# Heavy-chain and light-chain contacts in an antibody Fv against Killer protein

## The starting interface

The target was Killer protein from Pseudomonadota, possibly one domain of a longer chain, and the binder was an antibody Fv. Every gain, loss or null result described here was estimated by computation, as were the structures; none was measured.

Target sequence: MIKKFRHKGLKRFFDDPRYTDKRGISAIIADRLIVILDALDTIEKAEEMDIVGLYFHGLKGQRKGEYSVRVTGNWRITWRMDGNDVIDLNLEDYH

Starting design, heavy chain and light chain: VH: QVQLQESGPGLVAPSQSLSITCTVSGFDLSIYVVNWVRQPPGKGLEWLGMILNSKFQLYNSALKSRLSISKDNSKSQVFLKMNSLHTDDTARYYCARVSRSQLGYWGQGTTLTVSS VL: DIVLTQSPASLSASVGETVTITCRASGNIDGELAWYQQKQGKSPQLLVYSASNLEDGVPSRFSGSGSGTQYSLKINSLQPEDFGSYYCQHYNVLRLTFGGGTKLEIK

The two are predicted to dock like this:
């Protein structure tokens, strides 16, 4: 389950069961976020997010222990695992 | 070594239901995602859906009312069920495993014929 | 949803020729496109991902290119083993769509 967010707009978007509160979220990526967030809320291991087109990988160096998937373009979701739970969920723009 | 093998009934009458089993080996089904793809005779590939776990599956939007995908990790099996079959559902059915975020491993496929 | 249109539907060429197969998307897909080869009687095999990246083990005579709505697969110096069908595939948020296919026949 998703337990903790680092991104407040993403938390607000996820906490709305209709995904209608898009404050702090780009409308262009919202549909992709819905599906990725729904998947993340069901996993128990980060590696389950190795899904077609998501470019799942573990981060290196000072971000070791974080995981990343591609939303679209330069946008990424990153997170850590705490047991079976998703924590530190963030939405990042990789320029 | 990664292997996927489909098995199904071969021939089914219209309006009946289909059940196809994908039996896998050489990988942990609780981690790796499996997709279903079909190919009608002489035609192209059509994605049917995928299963992540018991709580998350996605389906081809045109077919989702008739499709169900499930799995049993302890038996290394993924199941495709399709209801209300038509002759247009005649196809070769494949299961495929994700590798490096792509469909890298495919079964040999199994043929379903829907005919009265 | 995105529709992928491949052209030509069928193509005949001789060994040693260079051929190009195209895939057009009904909207901008931002390079989120893969190419698969399917030899007769066999399962599909991944050739190219992210429009231009070759899968491991794919010969360098294959190349993918394109952006926006227009993409191409090019085969330089066609070999007998390249006979078969080629499919483009778009991946949008865990959902997959295939093009209609291009059948490549050797003269």
């Amino acid at each position: 389950m998703i337990k903790k967010f680092r991104h407040k707009g993403l938390k607000r978007f996820f906490d709305d069961p209709r995904y209608t509160d898009k404050r702090g979220i780009s409308a262009i990526i919202a549909d992709r976020l819905i599906v990725i967030l729904d998947a993340l809320d069901t996993i128990e291991k980060a590696e389950e997010m190795d899904i077609v087109g998501l470019y799942f990988h573990g981060l290196k160096g000072q971000r070791k222990g974080e995981y990343s998937v591609r939303v679209t373009g330069n946008w990424r979701i990153t997170w850590r695992m705490d047991g079976n739970d998703v924590i530190d969920l963030n939405l990042e723009d990789y320029h | 070594q990664v292997q996927l093998q489909e098995s199904g009934p071969g021939l089914v009458a219209p309006s009946q239901s289909l059940s196809i089993t994908c039996t896998v080996s050489g990988f942990d089904l609780s981690i790796y995602v499996v997709n279903w793809v079909r190919q009608p005779p002489g035609k192209g590939l059509e994605w049917l859906g995928m299963i992540l776990n018991s709580k998350f599956q996605l389906y081809n939007s045109a077919l989702k009312s008739r499709l169900s995908i499930s799995k049993d990790n302890s038996k290394s099996q993924v199941f495709l069920k399709m209801n209300s079959l038509h002759t247009d559902d005649t196809a070769r059915y494949y299961c495929a495993r994700v590798s490096r975020s792509q469909l890298g491993y495919w079964g040999q496929g199994t043929t379903l014929t829907v005919s009265s | 949803d995105i529709v992928l249109t491949q052209s030509p539907a069928s193509l005949s060429a001789s060994v040693g020729e260079t051929v190009t197969i195209t895939c057009r998307a009904s909207g901008n897909i931002d390079g989120e496109l893969a190419w698969y080869q399917q030899k007769q009687g066999k399962s599909p095999q991944l050739l190219v991902y992210s429009a231009s990246n070759l899968e491991d083990g794919v010969p360098s005579r294959f190349s993918g290119s394109g952006s926006g709505t227009q993409y191409s697969l090019k085969i330089n110096s066609l070999q007998p083993e390249d006979f078969g069908s080629y499919y483009c595939q778009h991946y949008n948020v865990l959902r997959l769509t295939f093009g209609g296919g291009t059948k490549l026949e050797i003269k």

Residues were numbered sequentially along each chain. In the starting model, heavy-chain CDR-H2 lay against the target's helices: Phe56 packed on target Asp38, Ala39 and Thr42, Leu52 on Ala39, Glu48 and Ile51, and Asn53 hydrogen-bonded to Thr42. Heavy-chain Ile31 covered target Lys45 and Glu47. In CDR-H3, Ser101 formed hydrogen bonds along the target loop from Asp50 to Tyr55, flanked by Val98 and Leu103. The light chain contributed a salt bridge from Glu32 to target Arg32 and Arg70, and an apolar patch in CDR-L3 that met Val35, Val52 and their neighbours.

## Light-chain CDR-L3 at the Val52–Tyr55 loop

The first design carried a single light-chain mutation, Y91F. Tyr91 had packed on target Val52 and Gly53 and hydrogen-bonded to Tyr55. Computed binding went up, and Phe91 entered the working design. The hydrogen bond was gone, but the ring still covered Val52 and Gly53 and now packed on Tyr55 as well. The likely reason is that a purely apolar ring suited this contact better than one carrying a hydroxyl.

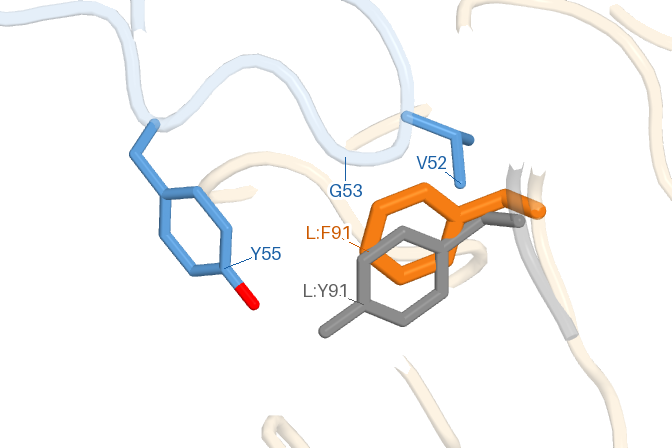
Light-chain Y91F beside target Val52, Gly53 and Tyr55, with the old side chain in gray, the new one in orange and the target's residues in blue. Throughout, dashed lines are the polar contacts of just the one model drawn; only those that persist from model to model count as bonds in the text.

## Heavy-chain CDR-H2 along the helices

The next design combined heavy-chain V33T/K55R with light-chain G31N/N92Y. Val33 had only grazed target Glu48, Asp50 and Ile51, Lys55 had packed on Thr42, and light-chain Gly31 and Asn92 had made no lasting contact. Computed binding went up again, and all four mutations were carried forward. Arg55 kept Thr42 and added a hydrogen bond to the backbone of Asp41, while Tyr92 settled on target Arg32. Thr33 and Asn31 gained nothing steady. The new contacts of Arg55 and Tyr92 may have helped, but the four were never separated.

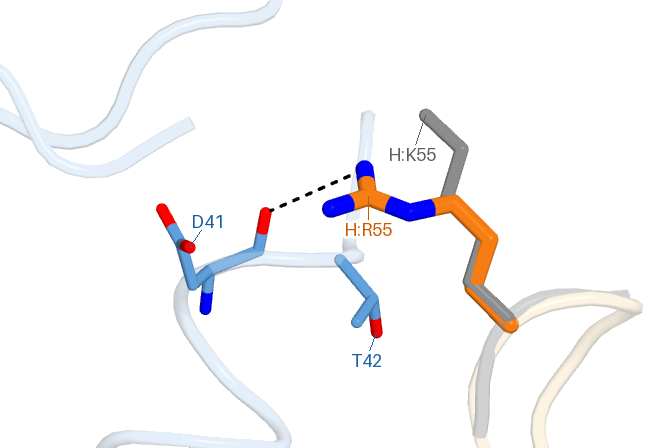
Heavy-chain K55R beside target Asp41 and Thr42.

Heavy-chain F56T was then tested alone. Phe56 had packed on target Asp38, Ala39 and Thr42. Computed binding fell sharply, and the working design was kept. Thr56 held no steady contact, and neighbouring Leu52 lost Ala39 and Glu48. New contacts from Ile31 and Asn53 to Glu48, and from Met50 to Ile51, did not compensate. Threonine was probably too small to fill the space of the aromatic ring.

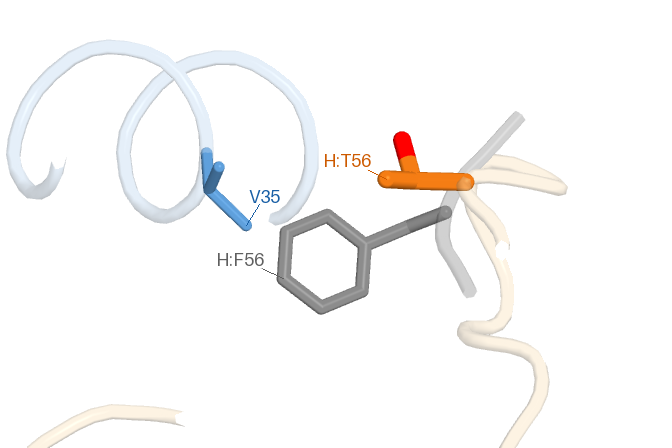
Heavy-chain F56T near target Val35, with the old binder laid onto the new pose.

Another design changed four heavy-chain residues, Y32D/N53G/R55L/L103D. Tyr32 had touched nothing steadily; Asn53 had hydrogen-bonded to Thr42, through both its side chain and its backbone; Arg55 had held Asp41 and Thr42; and Leu103 had packed on Val52. Computed binding dropped steeply, and none of the mutations was kept. The binder shifted in its pose, and all four new residues lacked firm contacts. Heavy-chain Arg100 formed a salt bridge with target Asp50, yet Ser101 lost its backbone hydrogen bond there. Glycine has no side chain to replace asparagine's hydrogen bonds, which may explain part of the loss.

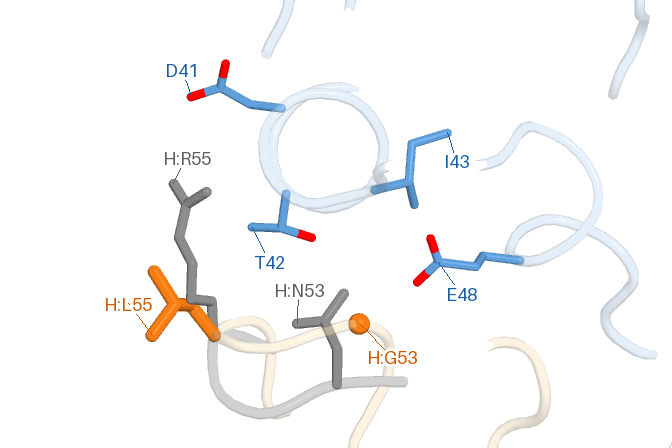
Heavy-chain N53G and R55L beside target Asp41, Thr42, Ile43 and Glu48.

## Heavy-chain CDR-H3 and the Asp50 loop

Heavy-chain L103A was a single mutation at a residue that had packed on target Val52. Computed binding went down by a large margin, so Leu103 stayed. Ala103 no longer reached Val52, and contacts elsewhere went too: Ile31 with Lys45, Val98 with Asp50, and the backbone hydrogen bond from Ser101 to Asp50. Alanine was presumably too short to support this part of the loop.

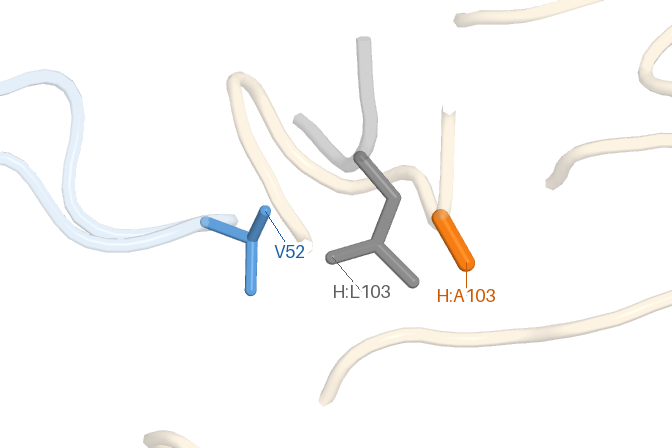
Heavy-chain L103A beside target Val52.

The following design joined heavy-chain Y32R/V98N to light-chain F91H/Y92W. Tyr32 had made no steady contact, Val98 had packed on target Asp50 and Ile51, Phe91 on Val52 and Gly53, and Tyr92 on Arg32. Computed binding went down, though less severely than for L103A, and the set was dropped. Arg32 of the heavy chain formed a salt bridge with Asp50, and Asn98 hydrogen-bonded to the same residue, but Ser101 lost both its bonds to it. His91 kept only Gly53, whereas Trp92 still covered target Arg32. The new polar contacts perhaps replaced existing ones at Asp50 rather than adding to them.

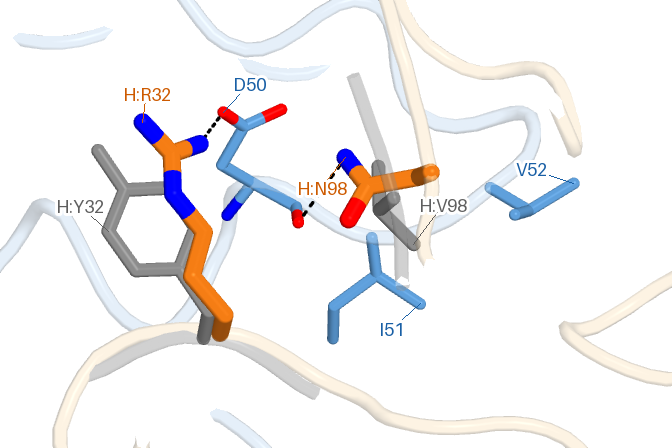
Heavy-chain V98N and Y32R beside target Asp50, Ile51 and Val52.

Heavy-chain I31L/S101M came next, together with light-chain D30W/Y49E. Ile31 had packed on target Lys45 and Glu47; Ser101 had hydrogen-bonded to Asp50, Gly53 and the backbone of Tyr55; Asp30 had only brushed Arg70 and Gly73; and Tyr49 had no steady contact. Computed binding fell heavily, and the working design stood. Met101 kept the backbone pairing with Gly53 and its packing on Tyr55 but lost the bonds to Asp50. Leu31 made only slight contact, Trp30 rested on Gly73, and Glu49 touched nothing steadily. Methionine's poor capacity for hydrogen bonding was a plausible contributor.

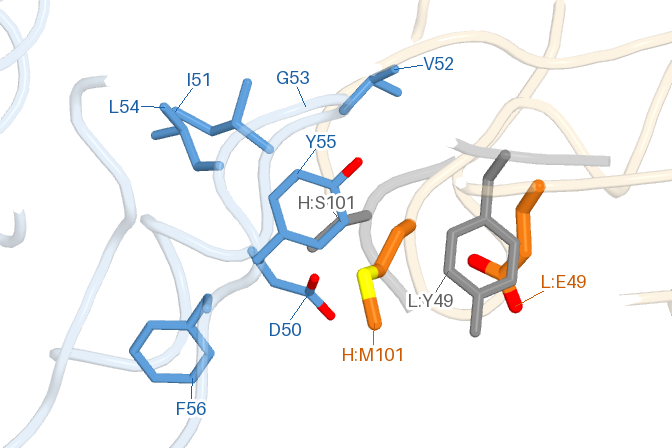
Heavy-chain S101M and light-chain Y49E near target residues Asp50 to Phe56.

Heavy-chain I31K/M50W/V98N was then paired with light-chain Y92Q. The old residues had touched Lys45 and Glu47 (Ile31), Ile51 only weakly (Met50), Asp50 and Ile51 (Val98), and Arg32 (Tyr92). Computed binding again went far down, and nothing was carried forward. Lys31 kept Lys45 alone, Trp50 packed on Ile51, and Gln92 lost Arg32. Asn98 again bonded to Asp50 while Ser101 lost its bonds there, and Leu103 came away from Val52. Placing a lysine against target Lys45 probably brought like charges together.

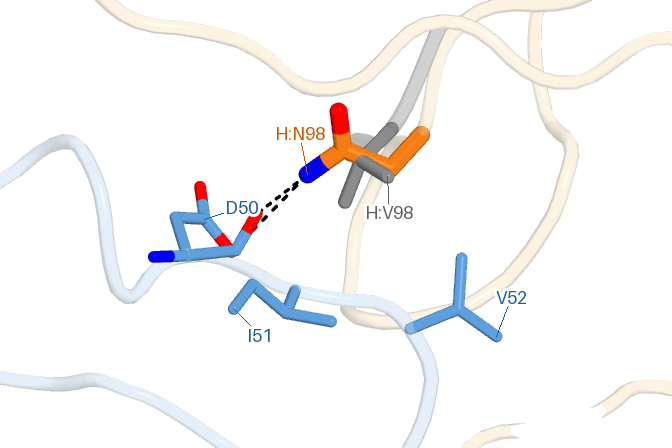
Heavy-chain V98N beside target Asp50, Ile51 and Val52.

## Light-chain CDR-L3 against Arg32 and Val35

This design held heavy-chain Y32N/G104L and light-chain Y92N/L94Q, the third of these restoring the starting residue. Heavy-chain Tyr32 and Gly104 had no steady contact, Tyr92 had covered target Arg32, and Leu94 had packed on Val35, Ile51 and Leu54. Computed binding went up, and all four mutations joined the working design. Asn92 only skimmed Arg32, and Gln94 kept Val35 alone. The gains lay at unchanged heavy-chain residues: Ile31 reached Glu48, Thr33 hydrogen-bonded to the backbone of Asp50, and Met50 packed on Ile51. The contacts did not show which mutation mattered.

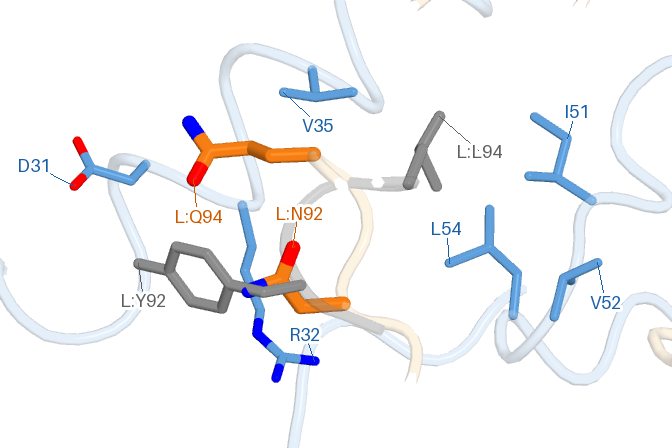
Light-chain L94Q and Y92N beside target Asp31, Arg32, Val35, Ile51, Val52 and Leu54.

## The apolar contacts and Ser101

Heavy-chain L52Y/V98W/L103R was combined with light-chain V93H. Leu52 had packed on target Ala39, Glu48 and Ile51; Val98 on Asp50, Ile51 and Val52; Leu103 on Val52; and Val93 on Arg32, Val35, Ile36 and Leu54. Computed binding collapsed, and the working design was retained. The model gave no reliable placement, so new contacts could not be read. Larger or charged side chains may have been hard to fit among these apolar contacts.

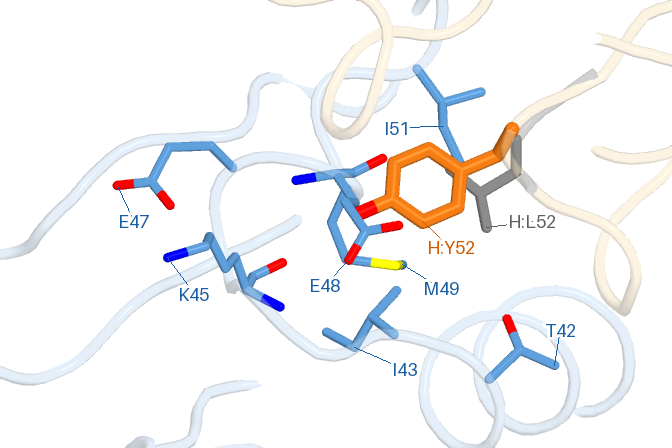
Heavy-chain L52Y, laid onto the earlier design's pose, near target Thr42, Ile43, Lys45, Glu47, Glu48, Met49 and Ile51.

Another design joined heavy-chain T33G/F56I/S101Q to light-chain F91L. Thr33 had bonded to the backbone of Asp50, Phe56 had packed on Asp38, Ala39 and Thr42, Ser101 had bonded along the loop from Asp50 to Phe56, and Phe91 had covered Ile51, Val52 and Gly53. Computed binding fell far, and the set was set aside. No trustworthy pose emerged. Both aromatic rings had been lost, a possible common cause.

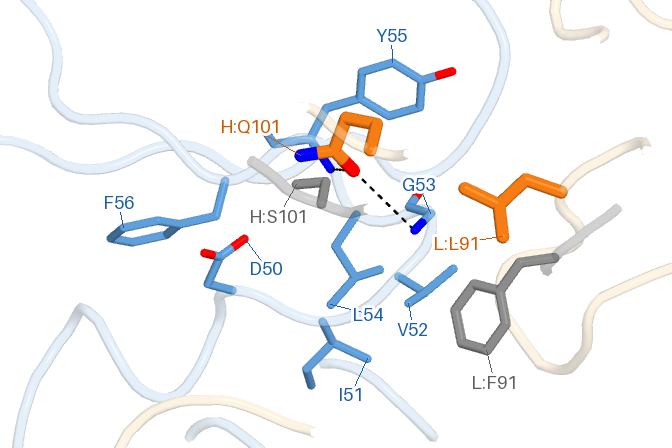
Heavy-chain S101Q and light-chain F91L near target residues Asp50 to Phe56.

Four heavy-chain mutations followed, N53S/L58H/S101E/Q102P. Asn53 had hydrogen-bonded to Thr42 and Glu48, Leu58 had packed on Val35, Ser101 had held the Asp50–Phe56 loop, and Gln102 had come only loosely near Val52. Computed binding dropped drastically, leaving the working design unchanged. The binding position was again uncertain. Glu101 would have brought a negative charge towards Asp50, a likely penalty.

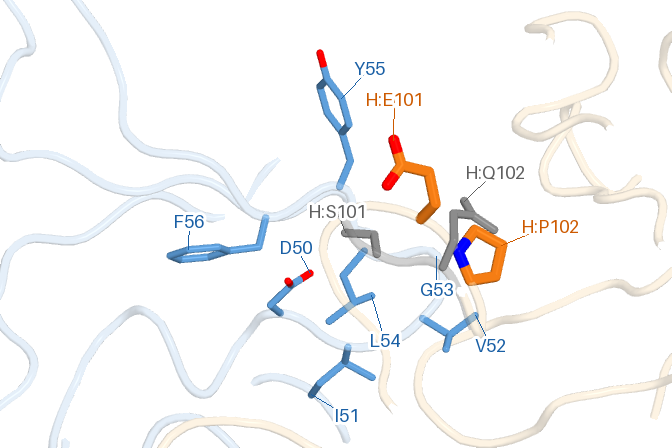
Heavy-chain S101E and Q102P, laid onto the earlier design's pose, near target residues Asp50 to Phe56.

Heavy-chain L52F/F56Y/L103F accompanied light-chain L96K. The replaced residues had packed on Ala39, Glu48 and Ile51 (Leu52), on Asp38, Ala39 and Thr42 (Phe56), and on Val52 (both Leu103 and Leu96). Computed binding went down greatly, and no mutation was retained. The complex could not be placed with confidence. A charged lysine facing Val52 was one plausible problem among the four.

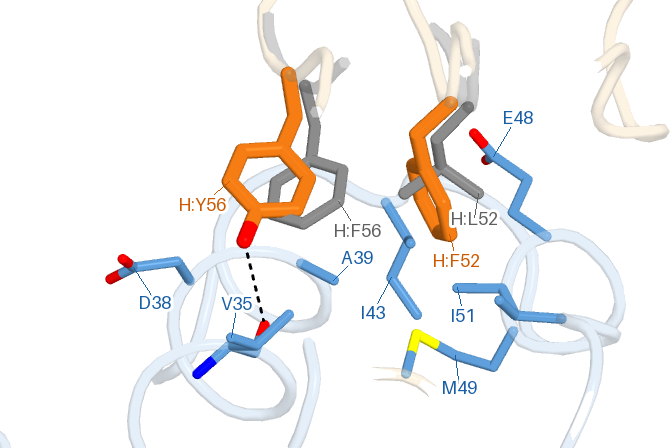
Heavy-chain L52F and F56Y near target Val35, Asp38, Ala39, Ile43, Glu48, Met49 and Ile51.

Heavy-chain I31L/F56H/S101G was tested with light-chain L96Q. Ile31 had packed on Lys45, Glu47 and Glu48, Phe56 on its three helix residues, and Leu96 on Val52, while Ser101 had bonded to the Asp50 loop. Computed binding suffered another large loss, and the earlier residues stayed. The predicted pose was unreliable. Glycine removed the serine hydroxyl, which may have weakened the hold on the loop.

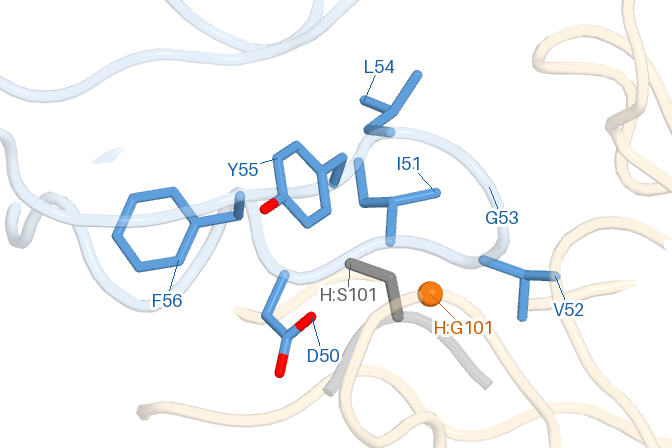
Heavy-chain S101G, laid onto the earlier design's pose, near target residues Asp50 to Phe56.

## The light-chain face

Four light-chain mutations were combined here, E55A/F91E/R95Q/L96V. Glu55 and Arg95 had no steady contact, Phe91 had packed on Ile51, Val52 and Gly53, and Leu96 on Val52. Computed binding was essentially unchanged, and the working design was not replaced. Glu91 turned to Tyr55, with a hydrogen bond and packing, and Val96 kept Val52. Asn92 and Gln94 gained contacts with Arg32, but Ile31 lost Glu47, Leu52 lost Ile51 and Val93 lost Arg32. These gains and losses may have offset each other.

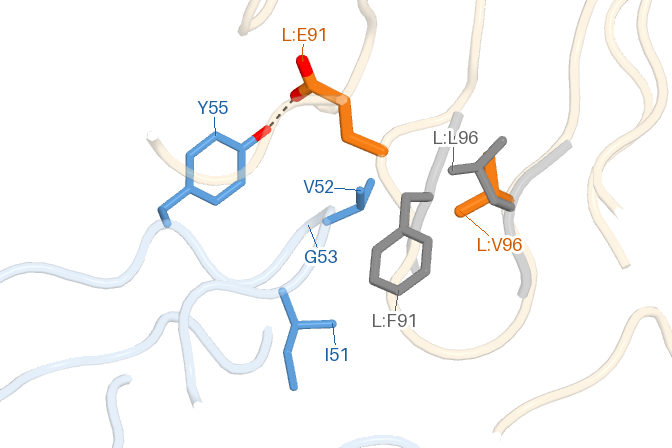
Light-chain F91E and L96V beside target Ile51, Val52, Gly53 and Tyr55.

Heavy-chain I31E/S101R was joined to light-chain D30L/E32Q. Ile31 had covered Lys45, Glu47 and Glu48; Ser101 had bonded to the Asp50 loop; Asp30 had hydrogen-bonded to the backbone of Gly73; and Glu32 had formed a salt bridge with target Arg32 and packed on Arg70. Computed binding went down severely, and the mutations were discarded. No dependable pose was available. Neutral Gln32 could not have kept the salt bridge, a probable part of the cost.

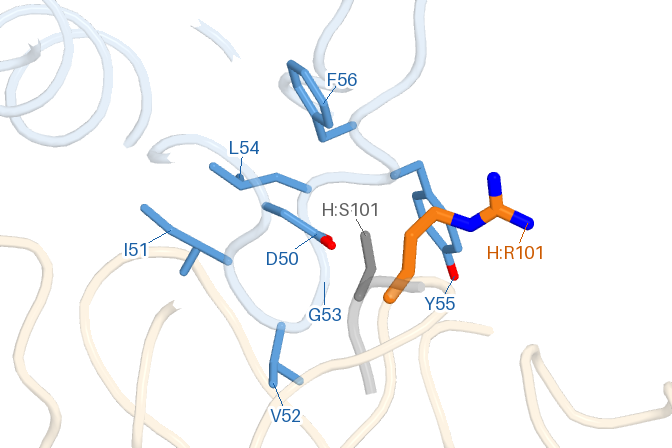
Heavy-chain S101R near target residues Asp50 to Phe56.

The overall best was therefore the design reached with heavy-chain Y32N/G104L and light-chain Y92N/L94Q. Relative to the start it carried heavy-chain Y32N/V33T/K55R/G104L and light-chain G31N/Y91F/L94Q, and its computed binding was far higher.

Final design, heavy chain and light chain: VH: QVQLQESGPGLVAPSQSLSITCTVSGFDLSINTVNWVRQPPGKGLEWLGMILNSRFQLYNSALKSRLSISKDNSKSQVFLKMNSLHTDDTARYYCARVSRSQLLYWGQGTTLTVSS VL: DIVLTQSPASLSASVGETVTITCRASGNIDNELAWYQQKQGKSPQLLVYSASNLEDGVPSRFSGSGSGTQYSLKINSLQPEDFGSYYCQHFNVQRLTFGGGTKLEIK

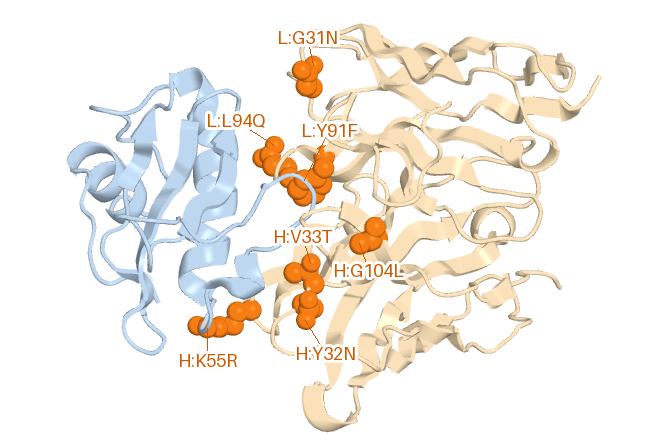
The whole final complex, with the target in pale blue, the binder in pale orange and the side chains that differ from the start as orange spheres.

## What this target wants from a binder

The clearest lessons came from single mutations. The predictions favored a large aromatic side chain at heavy-chain 56, against target Asp38, Ala39 and Thr42, and leucine at heavy-chain 103, against Val52. Threonine and alanine, respectively, were costly there, and every other replacement fell within a losing set. At light-chain 91, phenylalanine was favored over tyrosine, although glutamate was tolerated in one mixed set.

Other lessons carry more doubt because mutations came together. Serine at heavy-chain 101 appeared to suit the Asp50–Phe56 loop: larger, charged and glycine replacements all accompanied large losses. Apolar residues were likewise favored at heavy-chain 31, 52 and 98, and at light-chain 93 and 96, where valine could stand in for leucine at 96 without apparent cost. Asparagine at heavy-chain 53 and glutamate at light-chain 32 seemed worth keeping for their polar contacts with Thr42 and Arg32.

Arginine at heavy-chain 55, threonine at heavy-chain 33 and glutamine at light-chain 94 belonged to improved sets, but their separate effects remain unknown. Overall, the predictions advise against shrinking the apolar anchors, placing charge against Val52, or disturbing Ser101 to gain a new contact with Asp50.